The target is a rhodanese domain-containing protein from Clostridium.

Target sequence: MSMGKISAEELRRKMDGNEKLVILDLRDEQAYREGHIEGAILISLSDISHDIEDIVQNKDETVCVYCYSGNKSARAAMMLEYLDYSNVCDLGGITNWSYDLKK

Starting nanobody, numbered sequentially along its chain: EVQLVESGGGLVQPGRSLTLSCAASGFTLRHYVVTWYRQAPGKQRELVAFIVRTPPVYADSVKGRFTISRDNAKNSIYLQMNSLRPEDTALYYCAALDDSLTSGGTDLDYWGQGTQVTVSS

The two are predicted to dock like this:
């Protein structure tokens, strides 16, 4: 299944360019507290369909997703596209992120 | 022991229907993300449908023809496959993923062994 994959370099560039975007962390609470991508919002795959419209009201806004290894993020991207979000980016696993993390 | 067991596969003619089931033992499937995948010989495994809560999500190639449903009383997930086509021929697997915010965060699916669906004249 081909998603709108994004590299760490591309995501870093969007963040550095002050592009309006939302980053979703699909891991668990402990992993999030130990380090997450700057500005990422913790949410489970199970909660996306219920909660995403309160987080991202504009469905044209860029939404990037990541998890531990890429399995959850792939399904999250598919769900967001199904919910009519038009700019979904899948980073895959956090292991693809080569920049600083926030605590 | 944790197990997922698929059943309901078989040989059917084009245009007919089959229902696949995926039964879990050793754990409660209710709170898991359940995904049906399929793999034809020589092809990559592809996602067919998954269900978390609602709504279910379907691959474009099966939308409108396949329906995934959950029966928590039987600890089972079903895939109703209507209007079957030869290109639906594949080994069908179910997989379950624990999406708890308090789990270990490894993104690992538990897999079944698969059930064969063959659609042929």
């Amino acid at each position: 299944m081909s998603m709108g994959k994004i590299s760490a370099e591309e995501l870093r560039r969007k963040m550095d360019g002050n592009e309006k975007l939302v980053i979703l962390d699909l891991r668990d609470e402990q992993a999030y507290r130990e380090g997450h991508i700057e500005g990422a919002i913790l949410i489970s795959l199970s909660d996306i369909s219920h909660d995403i419209e309160d987080i991202v009201q504009n469905k044209d806004e860029t939404v990037c997703v990541y998890c531990y290894s890429g399995n959850k993020s792939a399904r999250a991207a598919m769900m967001l596209e199904y919910l009519d979000y038009s700019n979904v980016c899948d980073l895959g696993g956090i292991t693809n992120w080569s920049y600083d993390l926030k605590k | 022991e944790v197990q997922l067991v698929e059943s309901g596969g078989g040989l059917v003619q084009p245009g007919r229907s089959l229902t696949l089931s995926c039964a879990a033992s050793g754990f409660t499937l209710r709170h898991y993300v359940v995904t049906w995948y399929r793999q034809a010989p020589g092809k990559q495994r592809e996602l067919v449908a998954f269900i978390v809560r609602t709504p279910p999500v379907y691959a474009d190639s099966v939308k409108g023809r396949f329906t995934i449903s959950r029966d928590n009383a039987k600890n089972s997930i079903y895939l109703q496959m209507n209007s079957l086509r030869p290109e639906d021929t594949a080994l069908y697997y179910c997989a379950a993923l624990d999406d708890s915010l308090t789990s270990g965060g490894t993104d690992l699916d538990y897999w079944g062994q698969g059930t064969q669906v063959t659609v042929s004249s």

All structures and binding outcomes described here are computed predictions, not measurements.

What happens when the nanobody takes F50D in CDR2 together with L97Q, G104R and D107H in CDR3? It becomes a much poorer predicted binder and cannot be placed reliably on the target. In the starting design, F50 rests against target R75, M78 and M79, L97 meets target K72, and D107 hydrogen-bonds to the backbone of target Y68, S69 and G70. Putting a charge beside the methionines or removing that aspartate could each be costly. The starting design remains the current lead.

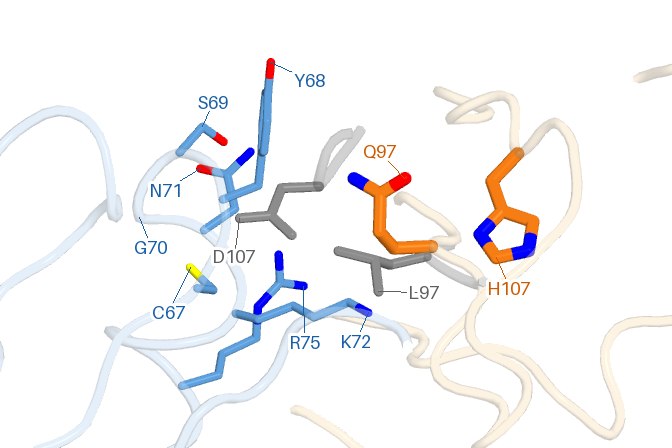
D107H and L97Q are laid onto the earlier pose near target C67 to K72 and R75, with old side chains gray, new ones orange and target residues blue. Dashes in these pictures mark polar contacts in a single prediction; the description keeps to bonds found in a majority of the models.

How does V57I, which adds a carbon to a CDR2 side chain, fare? Predicted affinity is lower, and the variant is set aside. The valine touches target M78 and M79, whereas isoleucine leaves M78 and reaches target S49, Y82 and L83. Elsewhere, hydrogen bonds from binder T35 to target R75 and from binder L101 to target E29 disappear, suggesting that the extra bulk unsettles other parts of the interface.

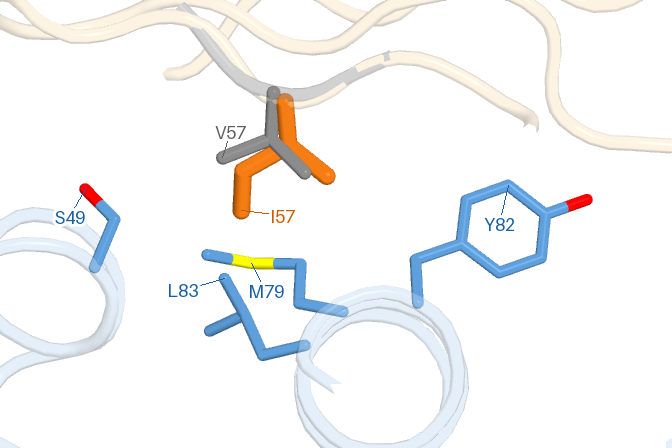
V57I is shown with target S49, M79, Y82 and L83, the old binder laid onto the new pose.

What does D99N do in CDR3? It is predicted to be deleterious and is not kept. D99 forms a salt bridge with target K72 and hydrogen-bonds to target S46 and the backbone of L45 and S46. Asparagine only grazes these residues. Since the two side chains are nearly the same size, the negative charge probably holds this network together.

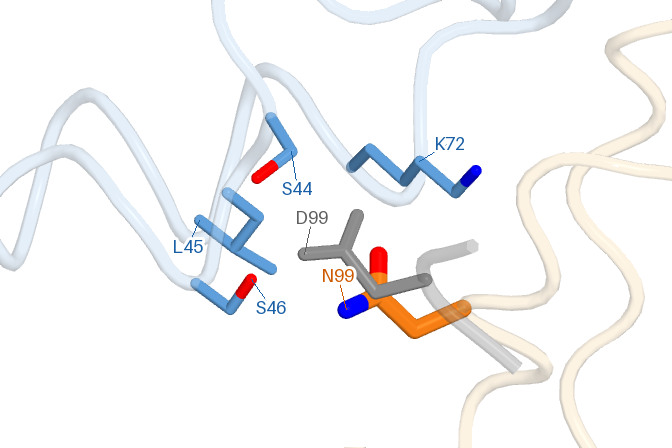
D99N appears beside target S44, L45, S46 and K72.

What follows from adding a hydroxyl to the CDR2 ring with F50Y? Predicted affinity is much lower, so phenylalanine stays. Tyrosine still lies against target R75 and M79 and gains a hydrogen bond to the R75 backbone, but loses target M78. The site may have little room for a polar tip, and a new hydrogen bond need not repay disturbed nonpolar packing.

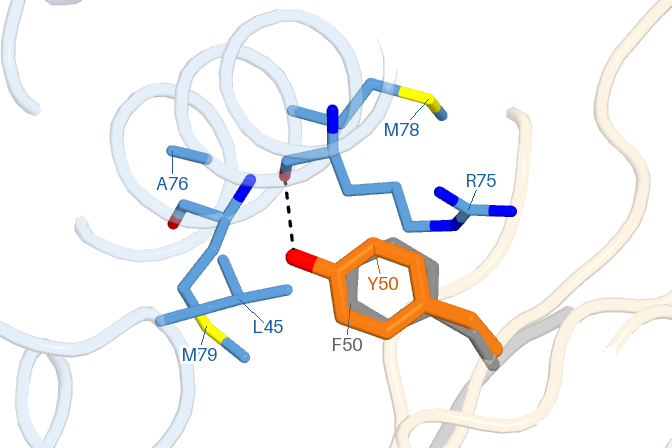
F50Y is drawn among target L45, R75, A76, M78 and M79.

How do R53Y and Y58V in CDR2 combine with L97E and D107E in CDR3? They give a poorer predicted binder, leaving the current lead unchanged. Binder position 53 loses its salt bridge to target D47, and position 58 its faint contact with target M78. E97 pairs with target R75, but binder D109 stops doing so. The longer E107 keeps a hydrogen bond to target S69 while losing those to the backbone of that loop. Any of these losses could contribute.

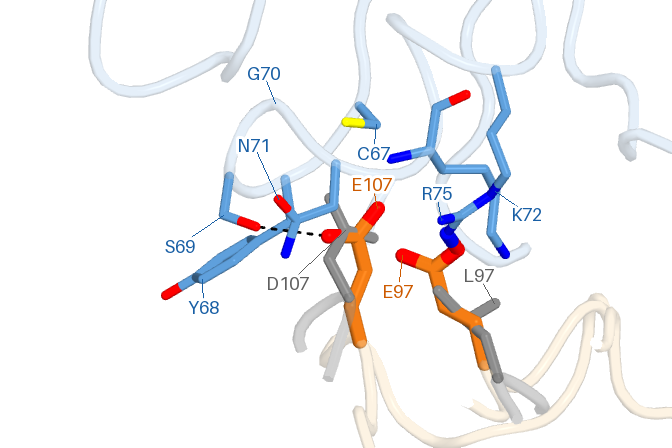
D107E and L97E are shown with target C67 to K72 and R75.

What is the effect of S100R in CDR3? Predicted affinity is higher, and this variant becomes the current lead. The serine only brushes target D28, and the arginine has no consistent partner on the target, so the contacts do not explain the gain.

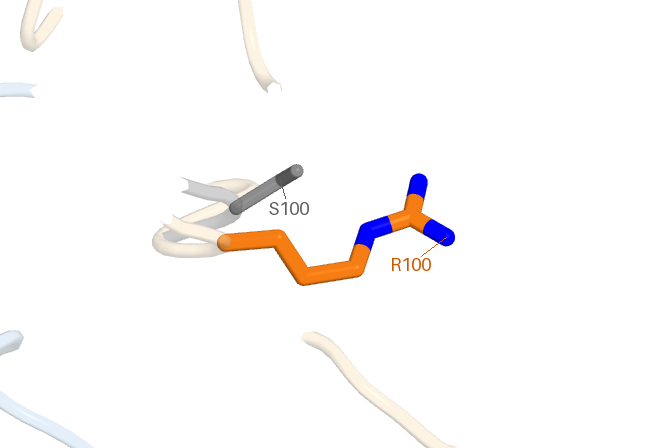
S100R is shown with no target residue near enough to be drawn.

With R100 in place, what comes of R53I in CDR2 plus D99N, D107Q and L108I in CDR3? The set is predicted to be strongly deleterious, yields no dependable binding arrangement, and is dropped. It removes the charges that pair binder R53 with target D47 and binder D99 with target K72, along with the carboxylate that binder D107 presents to target S69, N71 and K72. D99N is already unfavorable alone, but its share here is unknown.

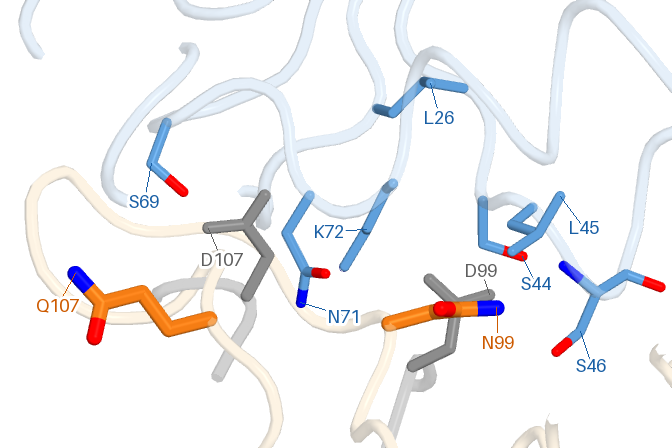
D99N and D107Q are laid onto the earlier pose near target S44 to S46, S69, N71 and K72.

What if the only replacement is R53S in CDR2? It is predicted to be neutral, and the current lead keeps R53. Arginine forms a salt bridge with target D47 and hydrogen bonds with target H50 and the S46 backbone, while serine merely skims target S49. These polar contacts apparently add little net benefit, perhaps because water can satisfy the same groups.

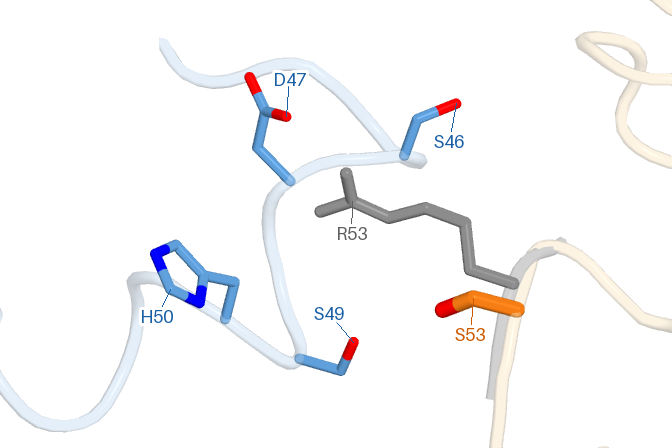
R53S appears with target S46, D47, S49 and H50.

How does the binder respond to V33L and T35I in CDR1, P55E in CDR2 and S103T in CDR3? Its predicted affinity is much lower, and none of these is retained. L33 keeps target L45 and also reaches target R75, while I35 trades a hydrogen bond to R75 for simple contact. E55 gives up the proline's contact with target Y82, and binder V57 leaves target M78 and M79. Crowding near the arginine and a charge near the nonpolar patch are both plausible causes.

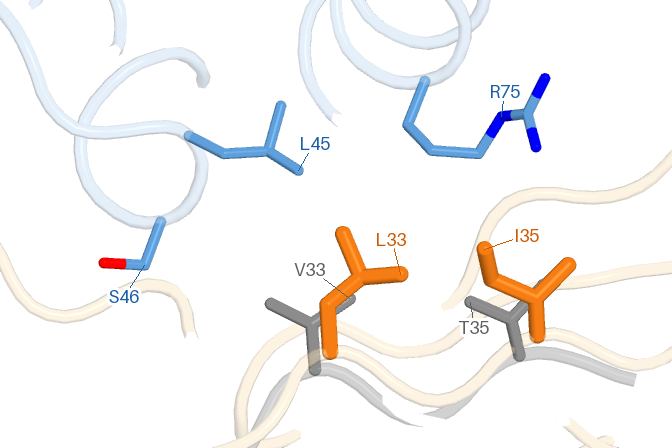
V33L and T35I are drawn beside target L45, S46 and R75.

Where do R53T and V57P in CDR2, with D107G and D109S in CDR3, take the design? The result is a far poorer predicted binder with no trustworthy placement, and it is discarded. Glycine removes the side chain that fits the target loop around S69 and N71, and serine cannot reproduce the salt bridge from binder D109 to target R75. Proline may also distort the binder backbone facing target M78 and M79. This trial cannot separate those effects.

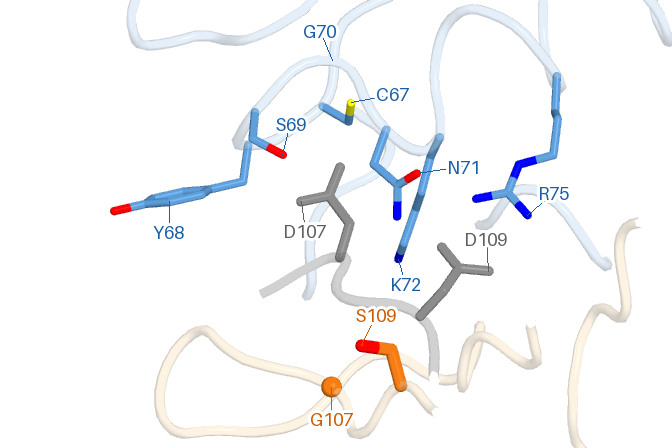
D107G and D109S are laid onto the earlier pose beside target C67 to K72 and R75.

What happens when F50V puts a small branched side chain in CDR2? Predicted affinity is lower, so F50 stays. Of the ring's target partners R75, M78 and M79, valine keeps only M79. The binder shifts, and its framework residues Y37 and L47 find target R75 and Y82, respectively. Valine is nonpolar but seems too small to fill the space the ring leaves.

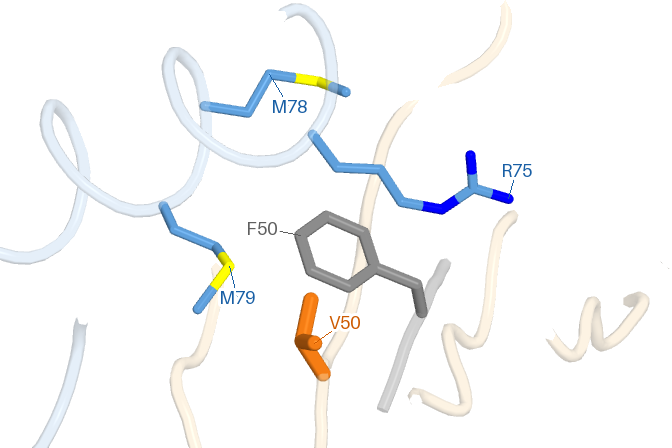
F50V is shown against target R75, M78 and M79.

How does P55L in CDR2 turn out? It is predicted to be beneficial and joins S100R in the current lead. Leucine preserves the proline's contact with target Y82 and extends to target M79, which binder V52 now touches too. Fuller coverage of this nonpolar helical surface is a likely reason, although freeing the backbone from proline may also matter.

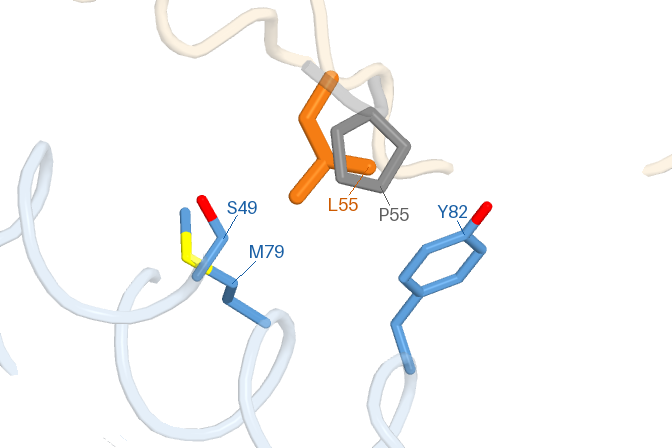
P55L appears beside target S49, M79 and Y82.

What do T54D and V57I in CDR2 do alongside L101I and T102S in CDR3? Together they make a better predicted binder, and all four pass into the current lead. I57 holds target M78 and M79 and adds Y82, though binder L55 loses M79. S102 settles against target D28, I101 gives up the leucine's contacts with target E29, L42 and S44, and position 54 has no lasting contact before or after. V57I alone is unfavorable in the starting design, so either its effect depends on neighbors such as binder L55 or the other replacements outweigh it.

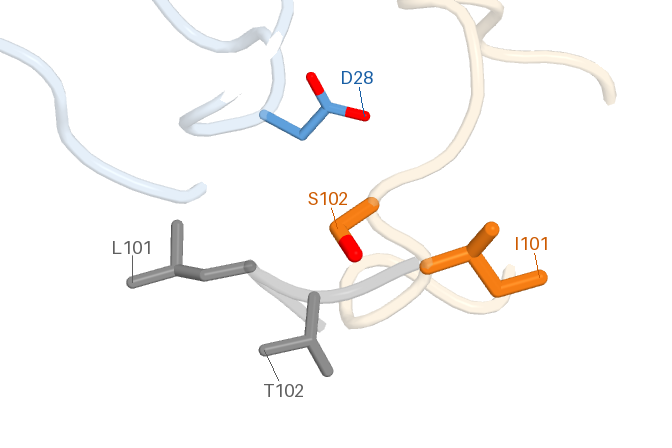
L101I and T102S are shown with target D28, the old binder laid onto the new pose.

What does lengthening a CDR3 acid with D109E do? Predicted affinity is about the same, and D109 is retained. Glutamate makes the same hydrogen bond to target N71 and salt bridge to target R75, although binder D107 loses touch with target C67. This position seems to accept either length of acid.

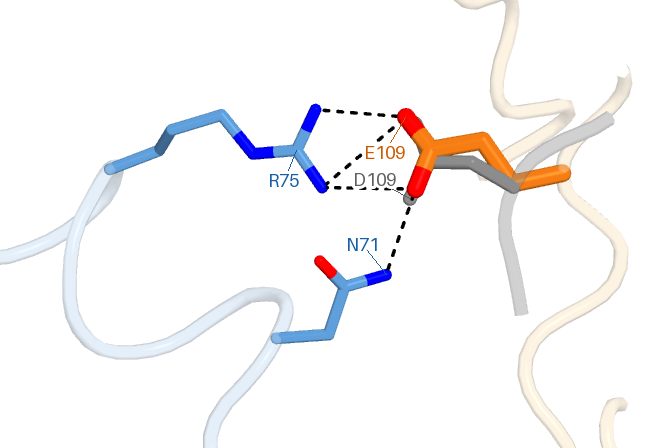
D109E is drawn with target N71 and R75.

How does G105I in CDR3 compare with the current lead? It is predicted to be neutral and is not adopted. Glycine lies just within reach of target D28 and Y68, while isoleucine rests directly against Y68. The added contact may be too peripheral to matter, or may be offset as binder D107 again loses target C67.

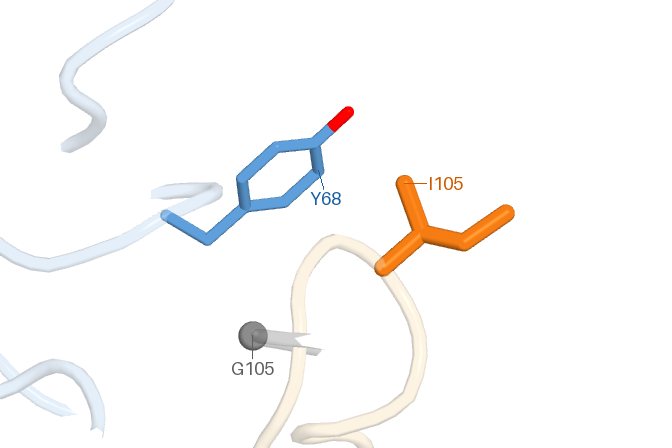
G105I is shown beside target Y68, the old binder laid onto the new pose.

And what of a polar side chain there, G105Q? Predicted affinity is again essentially unchanged, so glycine stays. Glutamine leans on target Y68, as isoleucine does. With such different side chains faring alike, binder position 105 looks like a tolerant edge of the interface.

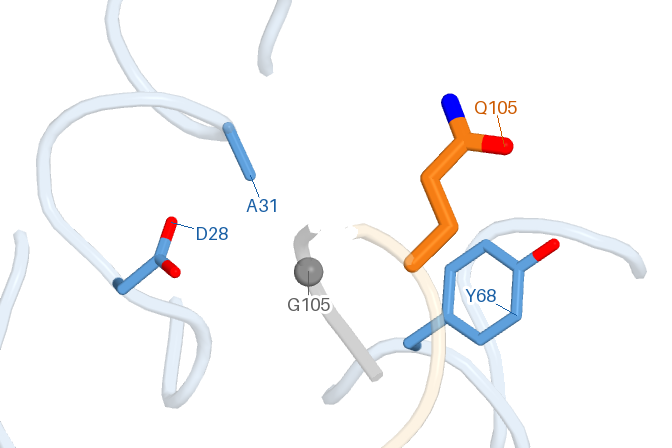
G105Q appears near target D28, A31 and Y68.

What is the result of F50T in CDR2? The variant is a much poorer predicted binder and is rejected. Threonine loses target M78 and M79 and retains only a glancing contact with target R75. It resembles valine in shape but carries a hydroxyl, so it probably lacks both the bulk and the nonpolar surface that suit this site.

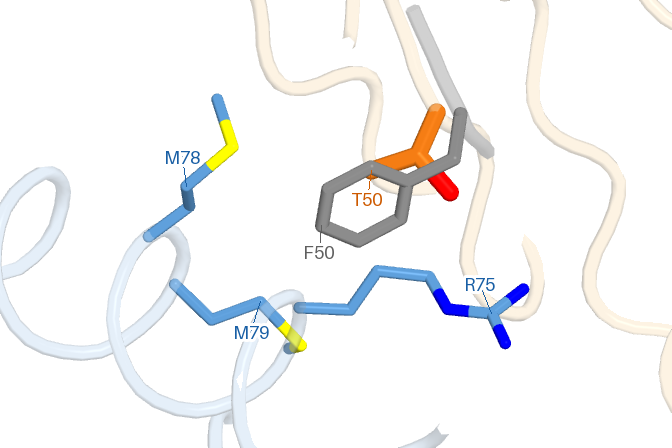
F50T is drawn with target R75, M78 and M79.

How does I57F in CDR2 fare with L97I, I101V and D109Y in CDR3? Predicted affinity is far lower, and the current lead stands. F57 keeps target M79 and Y82 but loses M78, and binder L55 parts from Y82. Y109 still hydrogen-bonds to target N71 but cannot form the salt bridge to target R75, while I97 stays on target K72. The bulky ring at 57 and the missing charge at 109 are reasonable suspects, though neither is tested alone.

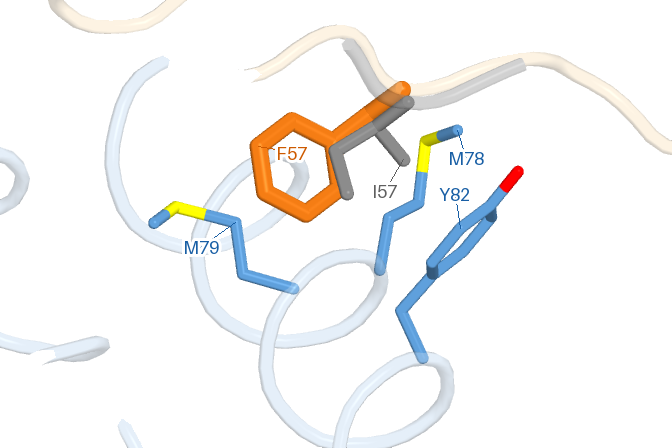
I57F is shown beside target M78, M79 and Y82.

What happens when F50V in CDR2 comes with S102K, G105S and L108W in CDR3? The combination is predicted to be strongly deleterious and is not carried forward. V50 touches target R75 but neither methionine. K102 loses target D28, the S105 backbone gains a hydrogen bond to it, and W108, like the leucine before it, hardly reaches target N71. Binder D109 also loses its hydrogen bond to N71. Given its earlier result alone, F50V probably accounts for part of the decline.

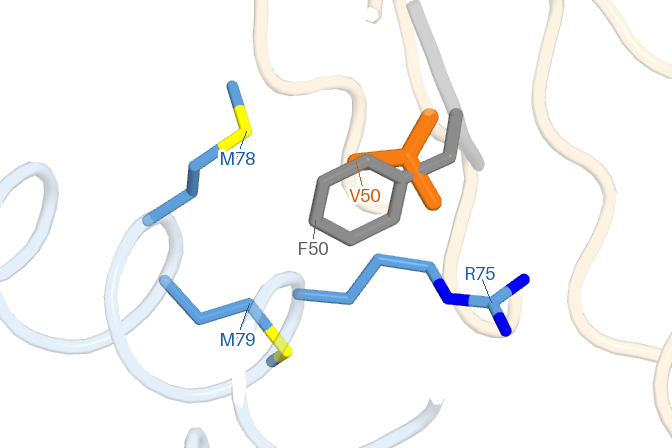
F50V appears with target R75, M78 and M79.

The best design overall carries T54D, P55L, V57I, S100R, L101I and T102S. It is a much better predicted binder than the starting nanobody, and its interface is modelled with confidence.

Final sequence: EVQLVESGGGLVQPGRSLTLSCAASGFTLRHYVVTWYRQAPGKQRELVAFIVRDLPIYADSVKGRFTISRDNAKNSIYLQMNSLRPEDTALYYCAALDDRISSGGTDLDYWGQGTQVTVSS

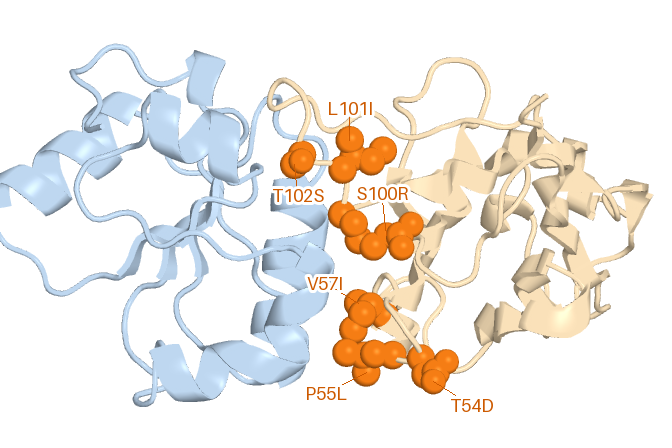
The whole final complex is shown with the target pale blue, the binder pale orange and the side chains that differ from the start as orange spheres.

Against this target, the predictions favor closely fitted nonpolar side chains over the helix bearing M78, M79 and Y82. The clearest preference is for phenylalanine at binder position 50, where tyrosine, valine and threonine each lower predicted affinity. Leucine is favored over proline at binder position 55. Valine or isoleucine serves at 57, with isoleucine succeeding only in company with other replacements.

The predictions also favor acids in CDR3. Binder D99 links target K72 to the backbone of target L45 and S46, and asparagine does not substitute for it. Binder D107 fits the target loop around S69 and N71, and every variant that replaces it fares worse, although none changes it alone. Binder position 109 can use aspartate or glutamate to engage target N71 and R75, with binder T35 supplying another hydrogen bond to that arginine.

There is more freedom at binder positions 53 and 105, and arginine is favored at 100 for reasons the contacts do not reveal. The changes to avoid, by these predictions, are shrinking binder F50 or making it polar, removing the CDR3 acids that face the target, and, less certainly, placing charge or excess bulk against the target's methionine patch.